# Reading a minibinder's interface with eIF4E, one replacement at a time

The surface in question is a mostly helical patch on eukaryotic translation initiation factor 4E (eIF4E), the mRNA cap-binding protein, from Stentor coeruleus. It mixes aromatic and aliphatic side chains with polar and charged ones, and a 63-residue minibinder covers it using its first and third helices. All structures here are predictions, and every verdict on binding is computed from them, not measured.

Target sequence: MEHELENSWTLYVTKQRTVQGFEKNKKEWEDRLTKIHTFGTVESFWSVHNNLRSPSEMTNDRGDYYLFKDMILPEWEDELNVGGGSLILNFDPFKADEVWSKIQLSLIGNFYPEFARYICGVELAIRKNRFKIAIWISDVDVEIARKLANEVKAAVEVLSLEFRKHTTGDKIEFSIK

Starting binder: VSEAISALFERQLAILEETNERLGGRNPALARLIAEVRANPDEYKTLDGLLELQKASREFARQ

This is the structural model for those sequences.
Amino acid sequence: MEHELENSWTLYVTKQRTVQGFEKNKKEWEDRLTKIHTFGTVESFWSVHNNLRSPSEMTNDRGDYYLFKDMILPEWEDELNVGGGSLILNFDPFKADEVWSKIQLSLIGNFYPEFARYICGVELAIRKNRFKIAIWISDVDVEIARKLANEVKAAVEVLSLEFRKHTTGDKIEFSIK
Amino acid sequence: VSEAISALFERQLAILEETNERLGGRNPALARLIAEVRANPDEYKTLDGLLELQKASREFARQ
Repeated sequence: MEHELENSWTLYVTKQRTVQGFEKNKKEWEDRLTKIHTFGTVESFWSVHNNLRSPSEMTNDRGDYYLFKDMILPEWEDELNVGGGSLILNFDPFKADEVWSKIQLSLIGNFYPEFARYICGVELAIRKNRFKIAIWISDVDVEIARKLANEVKAAVEVLSLEFRKHTTGDKIEFSIK
Repeated sequence: VSEAISALFERQLAILEETNERLGGRNPALARLIAEVRANPDEYKTLDGLLELQKASREFARQ
């Protein structure tokens, strides 16, 4: 008997383009988005998670990984329809594997039930010698986002978090340490 | 503890036990870990605990 998760989730990957390959429009980006697995049970999550490489094993790759609730694409049009943003985690690069694993576990395990309906997914961006981990959330009051950020910080070992709206991406709405 | 956290824990523990059986019980560190986890489940039904079990599962699977 399989044990259902609170939500179904889909893992996506994109590859970074070479210096010659520029994204010309949203459709070209969507065409590079590859669905790896969709899972909604504890058993299927562990089957996927235990066989994936960690961020540190992928440092020579360039790409983005997205663990998103099923039916939510990791793209701005879904997020922009609700006016969402990102909680960006700032962490010791040597802890990237731990942070990535803890975030995924905390989301699929429903560790933030008061905020669950606002959580869209989590992004891991792998660049040469750099990692970005960001939780994407739907349009909410900034104070709700701050409360979630505090719960995430308490659950995961990170240096700080900052929140940015996708539509005004160069403005930090808040930062917590 | 949510139902999902408990189910994640039980499944991860089952994976460790399947690995131990595949190795014929010949890995004392794995056997000790399983015994400790069964004796202290609440310590492992946390984010840190689940991460520890996942890391162990990957490490022992390589043997």

The binder's first helix lies across target Val42, Glu43 and Trp46. Its third helix meets the target stretch from Glu98 to Phe111 and also reaches Trp46 and Glu57. Each trial changes the current lead, the best design up to that point, and is compared with it. The starting binder is the first lead.

## Trial 1: Leu47Asp

After Leu47Asp, the predicted affinity for the target is much lower. Binder Leu47, in the third helix, rests against target Lys102, Leu105, Ser106, Phe111 and Ala155. The aspartate variant has no reliable pose, so its contacts are unknown. A plausible cost is burying a carboxylate, which must shed water, among largely nonpolar neighbours.

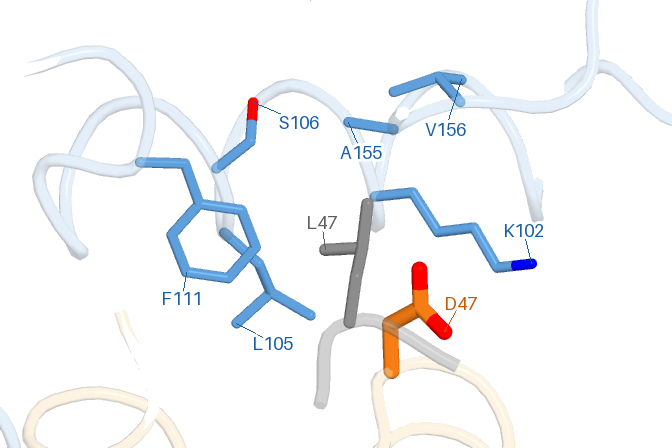
Leu47Asp beside target Lys102, Leu105, Ser106, Phe111 and Ala155, with the old side chain gray, the new one orange and target residues blue. In every panel, a dashed line is a polar contact in that particular model; the discussion ignores those that don't recur across predictions.

## Trial 2: Leu47Glu

Predicted affinity for the Leu47Glu variant goes down sharply. Glutamate reaches one carbon farther than aspartate, yet the complex again cannot be modelled with confidence. Target Lys102 is a potential salt-bridge partner, but its presence apparently does not offset placing an acid beside Leu105 and Phe111.

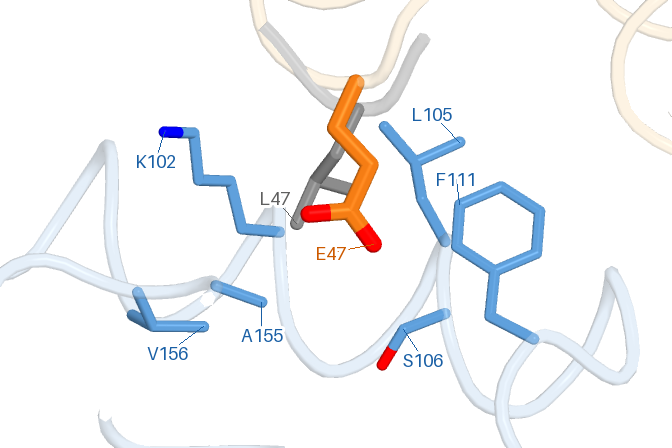
Leu47Glu with target Lys102, Leu105, Ser106 and Phe111.

## Trial 3: Leu8Phe

With Leu8Phe, predicted target binding is essentially preserved. Binder Leu8, in the first helix, touches target Val42 and Trp46 and makes a backbone hydrogen bond to Trp46. Phenylalanine keeps both neighbours and extends to target Leu5, Phe45, Leu105 and Ile108.

However, the hydrogen bond disappears, binder Arg11 leaves Val42, and binder Ile15 leaves Trp46. The gains and losses may cancel, and the lead keeps its leucine.

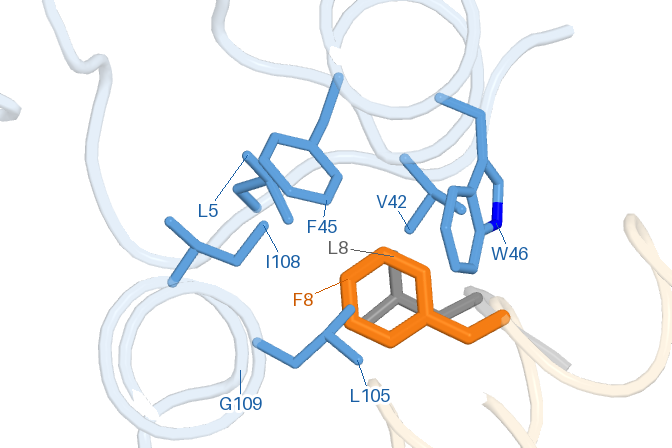
Leu8Phe among target Leu5, Val42, Phe45, Trp46, Leu105 and Ile108.

## Trial 4: Ala7Val

After Ala7Val, the modelled affinity is about the same. Binder Ala7, in the first helix, touches target His3. The bulkier valine also reaches Val42, and binder Gln54 gains a hydrogen bond to target His49. These additions bring no clear benefit, so alanine stays.

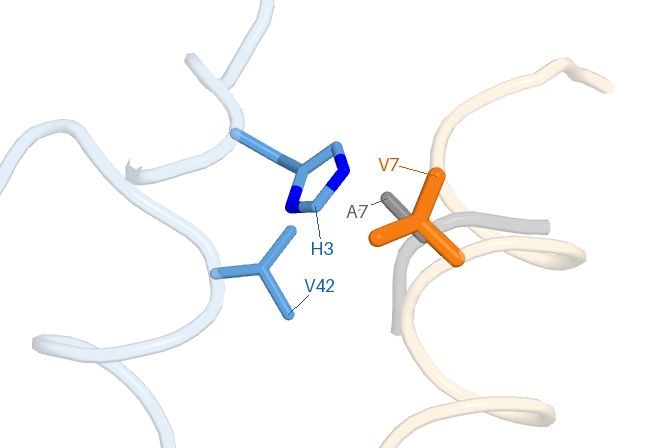
Ala7Val next to target His3 and Val42.

## Trial 5: Gln12Arg

Predicted affinity for the Gln12Arg variant goes down. Binder Gln12, in the first helix, lies against target Trp46. Arginine can stack on aromatic rings, but this variant yields no trustworthy pose. Its long, charged side chain may be hard to accommodate so close to the tryptophan.

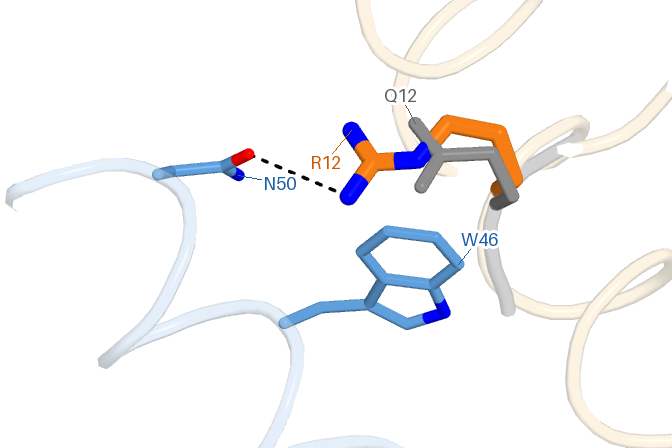
Gln12Arg near target Trp46 and Asn50.

## Trial 6: Leu8Gln

With Leu8Gln, expected target binding is diminished. The binder's placement becomes uncertain, leaving only the old contacts to reason from. Glutamine puts an amide where leucine offered hydrocarbon to target Val42 and Trp46, and that amide probably lacks partners to replace the water it would lose.

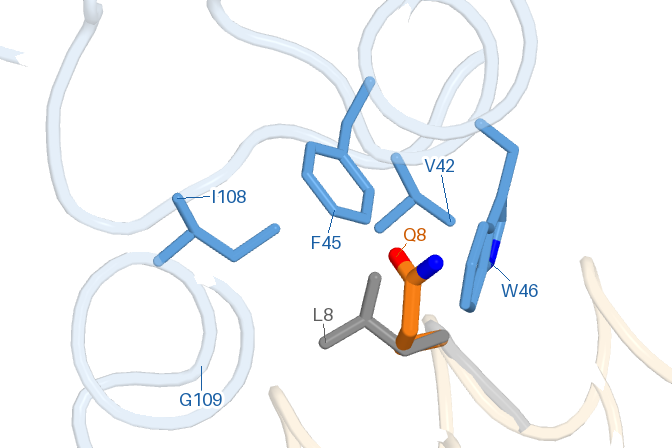
Leu8Gln, with the variant laid onto the earlier design's pose, beside target Val42, Phe45 and Trp46.

## Trial 7: Arg58Gln

After Arg58Gln, the predicted affinity is roughly unchanged. Binder Arg58, in the third helix, forms a salt bridge with target Glu57 and a hydrogen bond to the backbone of Leu52. Glutamine gives up both and rests on target Asn50, while binder Arg11 picks up target His3.

Exposed polar interactions compete with water, which may be why losing these costs so little. With nothing gained overall, the lead retains arginine.

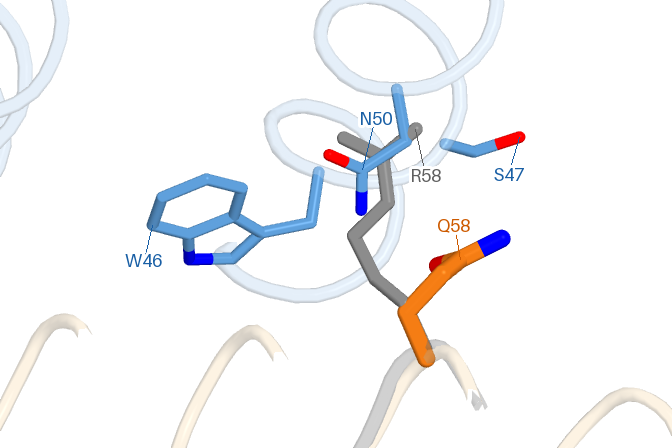
Arg58Gln, with the old binder laid onto the new pose, near target Trp46, Ser47 and Asn50.

## Trial 8: Leu47Arg

Predicted affinity for the Leu47Arg variant goes down, though less steeply than with the acids. No dependable pose emerges. Arginine would bring a bulky positive group to the site beside target Leu105 and Phe111, close to the positive Lys102. Charge of either sign seems unwelcome here.

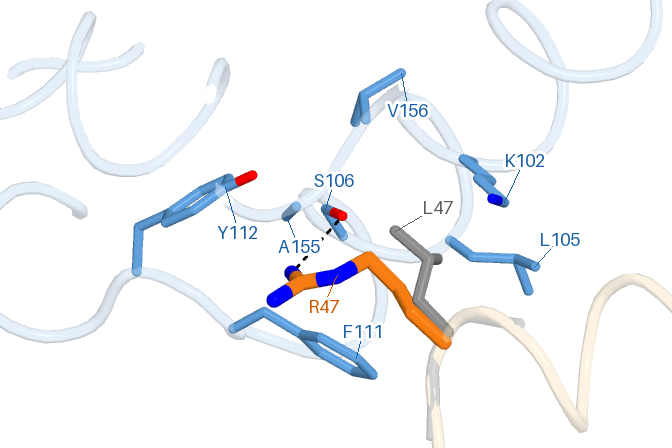
Leu47Arg with target Lys102, Leu105, Ser106, Phe111 and Tyr112.

## Trial 9: Leu8Asn

With Leu8Asn, computed target binding is diminished, and the model cannot settle on a placement. Asparagine resembles leucine in outline but is polar and less suited to a helix. As with glutamine, the likely problem is the loss of nonpolar surface against target Val42 and Trp46.

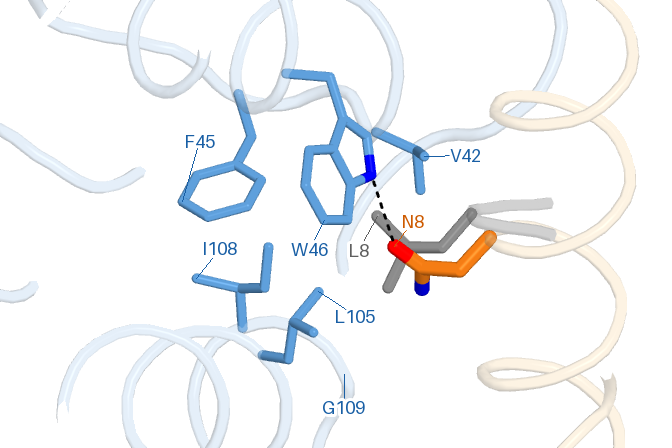
Leu8Asn among target Val42, Phe45, Trp46 and Ile108.

## Trial 10: Leu47Phe

After Leu47Phe, the predicted affinity is lower. There is no reliable structure to inspect, but hydrophobicity alone is evidently insufficient at binder position 47. The broad, rigid ring may not fit the space that leucine occupies among target Lys102, Leu105, Phe111 and Ala155.

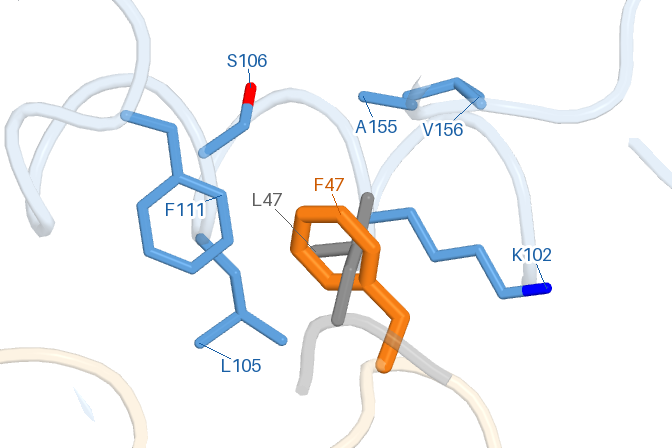
Leu47Phe with target Lys102, Leu105, Phe111 and Ala155.

## Trial 11: Leu8Val

Predicted affinity for the Leu8Val variant goes down, again without a credible pose. Valine is nonpolar, but it is shorter than leucine and branches next to the backbone. Since phenylalanine is tolerated, binder position 8 appears to need both hydrophobicity and enough reach to fill the space beside target Val42 and Trp46.

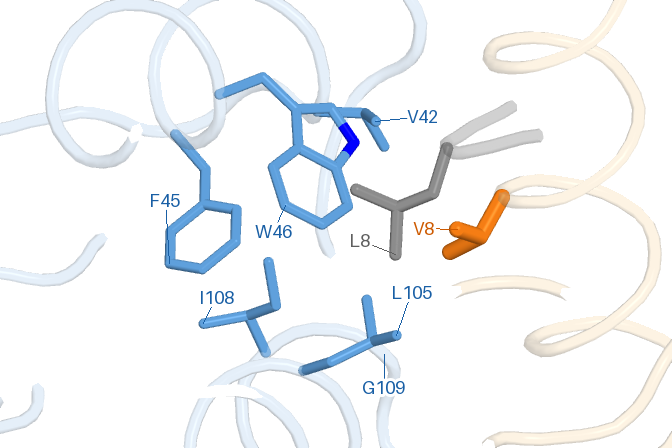
Leu8Val among target Val42, Phe45, Trp46 and Ile108.

## Trial 12: Gln12Ala

With Gln12Ala, predicted target binding is enhanced. Alanine touches target Trp46 just as glutamine does, so the contacts alone do not explain the gain. A methyl group may sit against the ring more easily than a long polar side chain, and alanine also favors helix formation. This variant becomes the current lead.

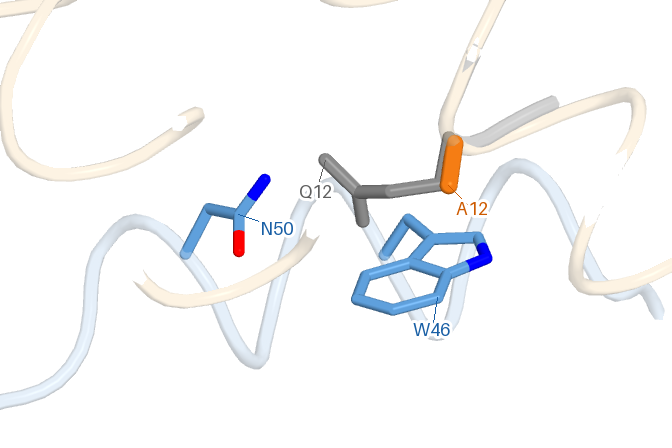
Gln12Ala near target Trp46 and Asn50.

## Trial 13: Arg11Val

After Arg11Val, the predicted affinity is much higher. Binder Arg11, in the first helix, lies against target Val42, Glu43 and Trp46, without forming a salt bridge to the glutamate. Valine keeps those neighbours and adds His3.

Elsewhere, binder Ser2 gains a hydrogen bond to the backbone of target Gly109, binder Ile5 meets that same glycine, and binder Leu50 reaches target Leu105. Binder Gln54 loses its contact with target His49. A compact nonpolar side chain may let the whole binder seat more closely. The current lead now carries Arg11Val + Gln12Ala.

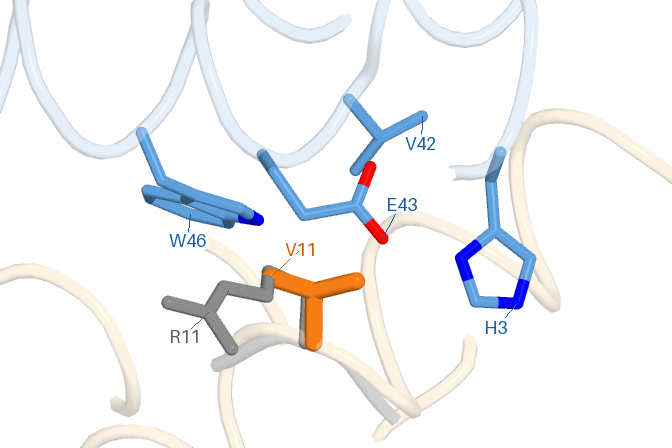
Arg11Val against target His3, Val42, Glu43 and Trp46.

## Trial 14: Ala14Arg

Predicted affinity for the Ala14Arg variant stays about the same. Binder Ala14, in the first helix, has no consistent contact with the target, whereas arginine reaches target Glu43 and forms a salt bridge. At the edge of the interface, that attraction may only just repay the cost of ordering a flexible side chain. The replacement is not kept.

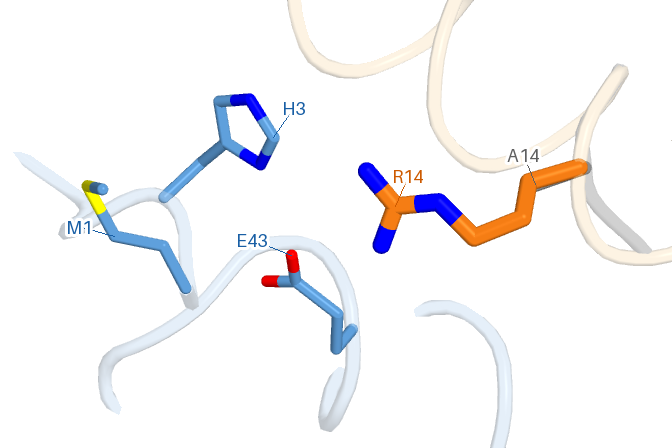
Ala14Arg near target Met1, His3 and Glu43.

## Trial 15: Ala7Val

With Ala7Val made on the current lead, predicted target binding is greatly diminished. In this design, binder Ala7 already touches target His3 and Val42, so valine finds no new partner. Binder Ser2 and Ile5 lose their contacts with target Gly109, and binder Leu50 leaves target Phe111. Binder Gln54 regains target His49, but binder Asp48 comes close to the like-charged target Glu98.

The same replacement is neutral in trial 4. With Val11 now one helical turn away, the extra bulk may push the binder out of its closer fit. A replacement's effect can depend on the rest of the design, and Ala7 stays.

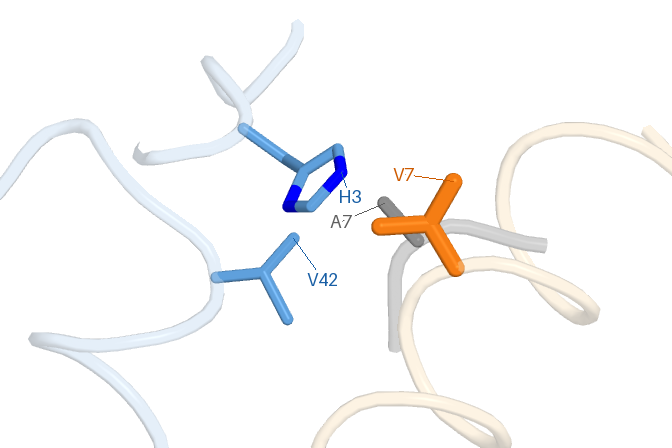
Ala7Val next to target His3 and Val42.

## Trial 16: Ala12Pro

After Ala12Pro, the modelled affinity is much lower. Proline still touches target Trp46, but binder Leu8 loses its backbone hydrogen bond to that residue and binder Ile15 loses contact with it. Binder Leu51 leaves target Glu98 while binder Asp48 approaches that acid, and a new hydrogen bond from binder Gln54 to target Asn50 does not compensate.

Proline lacks the backbone NH that would bond to the preceding helical turn, so it probably distorts the first helix where it crosses Trp46. The lead keeps Ala12.

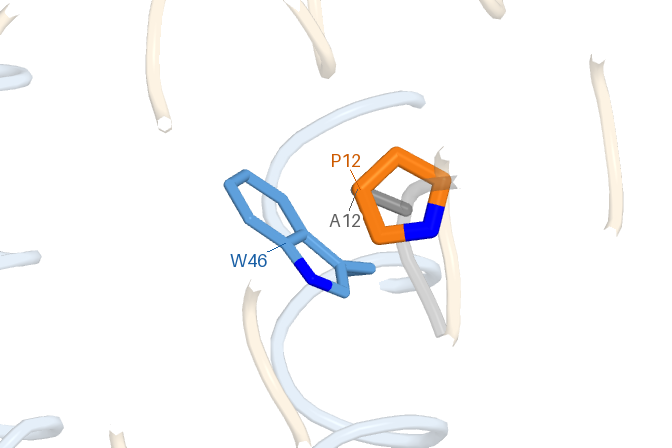
Ala12Pro against target Trp46.

## Trial 17: Leu47Gln

Predicted affinity for the Leu47Gln variant stays about the same. Glutamine keeps leucine's contacts with target Lys102, Ser106 and Phe111, loses Leu105 and Ala155, and forms hydrogen bonds to Ser106 and Tyr112. Binder Lys55 gains a salt bridge with target Glu98, while binder Leu51 leaves target Lys102. Binder Gln54 trades its hydrogen bond to target Ser101 for contact with His49.

A neutral amide that finds partners can apparently stand in for leucine. The other replacements here were made on the starting binder, however, so the stronger predicted interface of this lead may contribute to the tolerance. Leucine is retained.

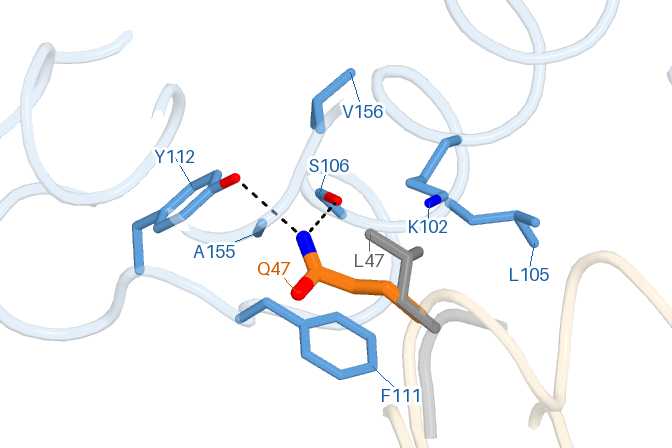
Leu47Gln with target Lys102, Ser106, Phe111 and Tyr112.

## The resulting design

The best design overall carries Arg11Val + Gln12Ala. Its interface is modelled with confidence, and its predicted binding is far stronger than that of the starting binder.

Final binder: VSEAISALFEVALAILEETNERLGGRNPALARLIAEVRANPDEYKTLDGLLELQKASREFARQ

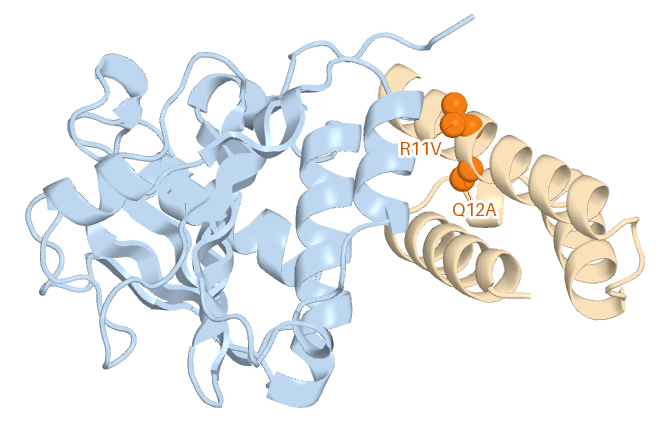
The whole final complex, with the target pale blue, the binder pale orange and the side chains changed by Arg11Val + Gln12Ala as orange spheres.

## What this target wants from a binder

The predictions favor a close, nonpolar fit between the binder's first helix and target Val42 and Trp46. Binder position 8 does best with a sizeable hydrophobic side chain, leucine or phenylalanine, rather than valine or an amide. Compact valine is favored at position 11 and alanine at position 12, where arginine and proline are best avoided. Once those are in place, position 7 should stay as small as alanine.

On the third helix, the predictions favor leucine at binder position 47, facing target Leu105 and Phe111, with hydrogen-bonded glutamine a comparable option in the improved design. Phenylalanine and charged side chains, especially acids, are disfavored there.

Salt bridges at the margins appear to matter less, since neither adding one at binder position 14 nor removing one at position 58 noticeably shifts predicted affinity. The modelled gains come from smaller, nonpolar side chains on an intact helix beside target Trp46.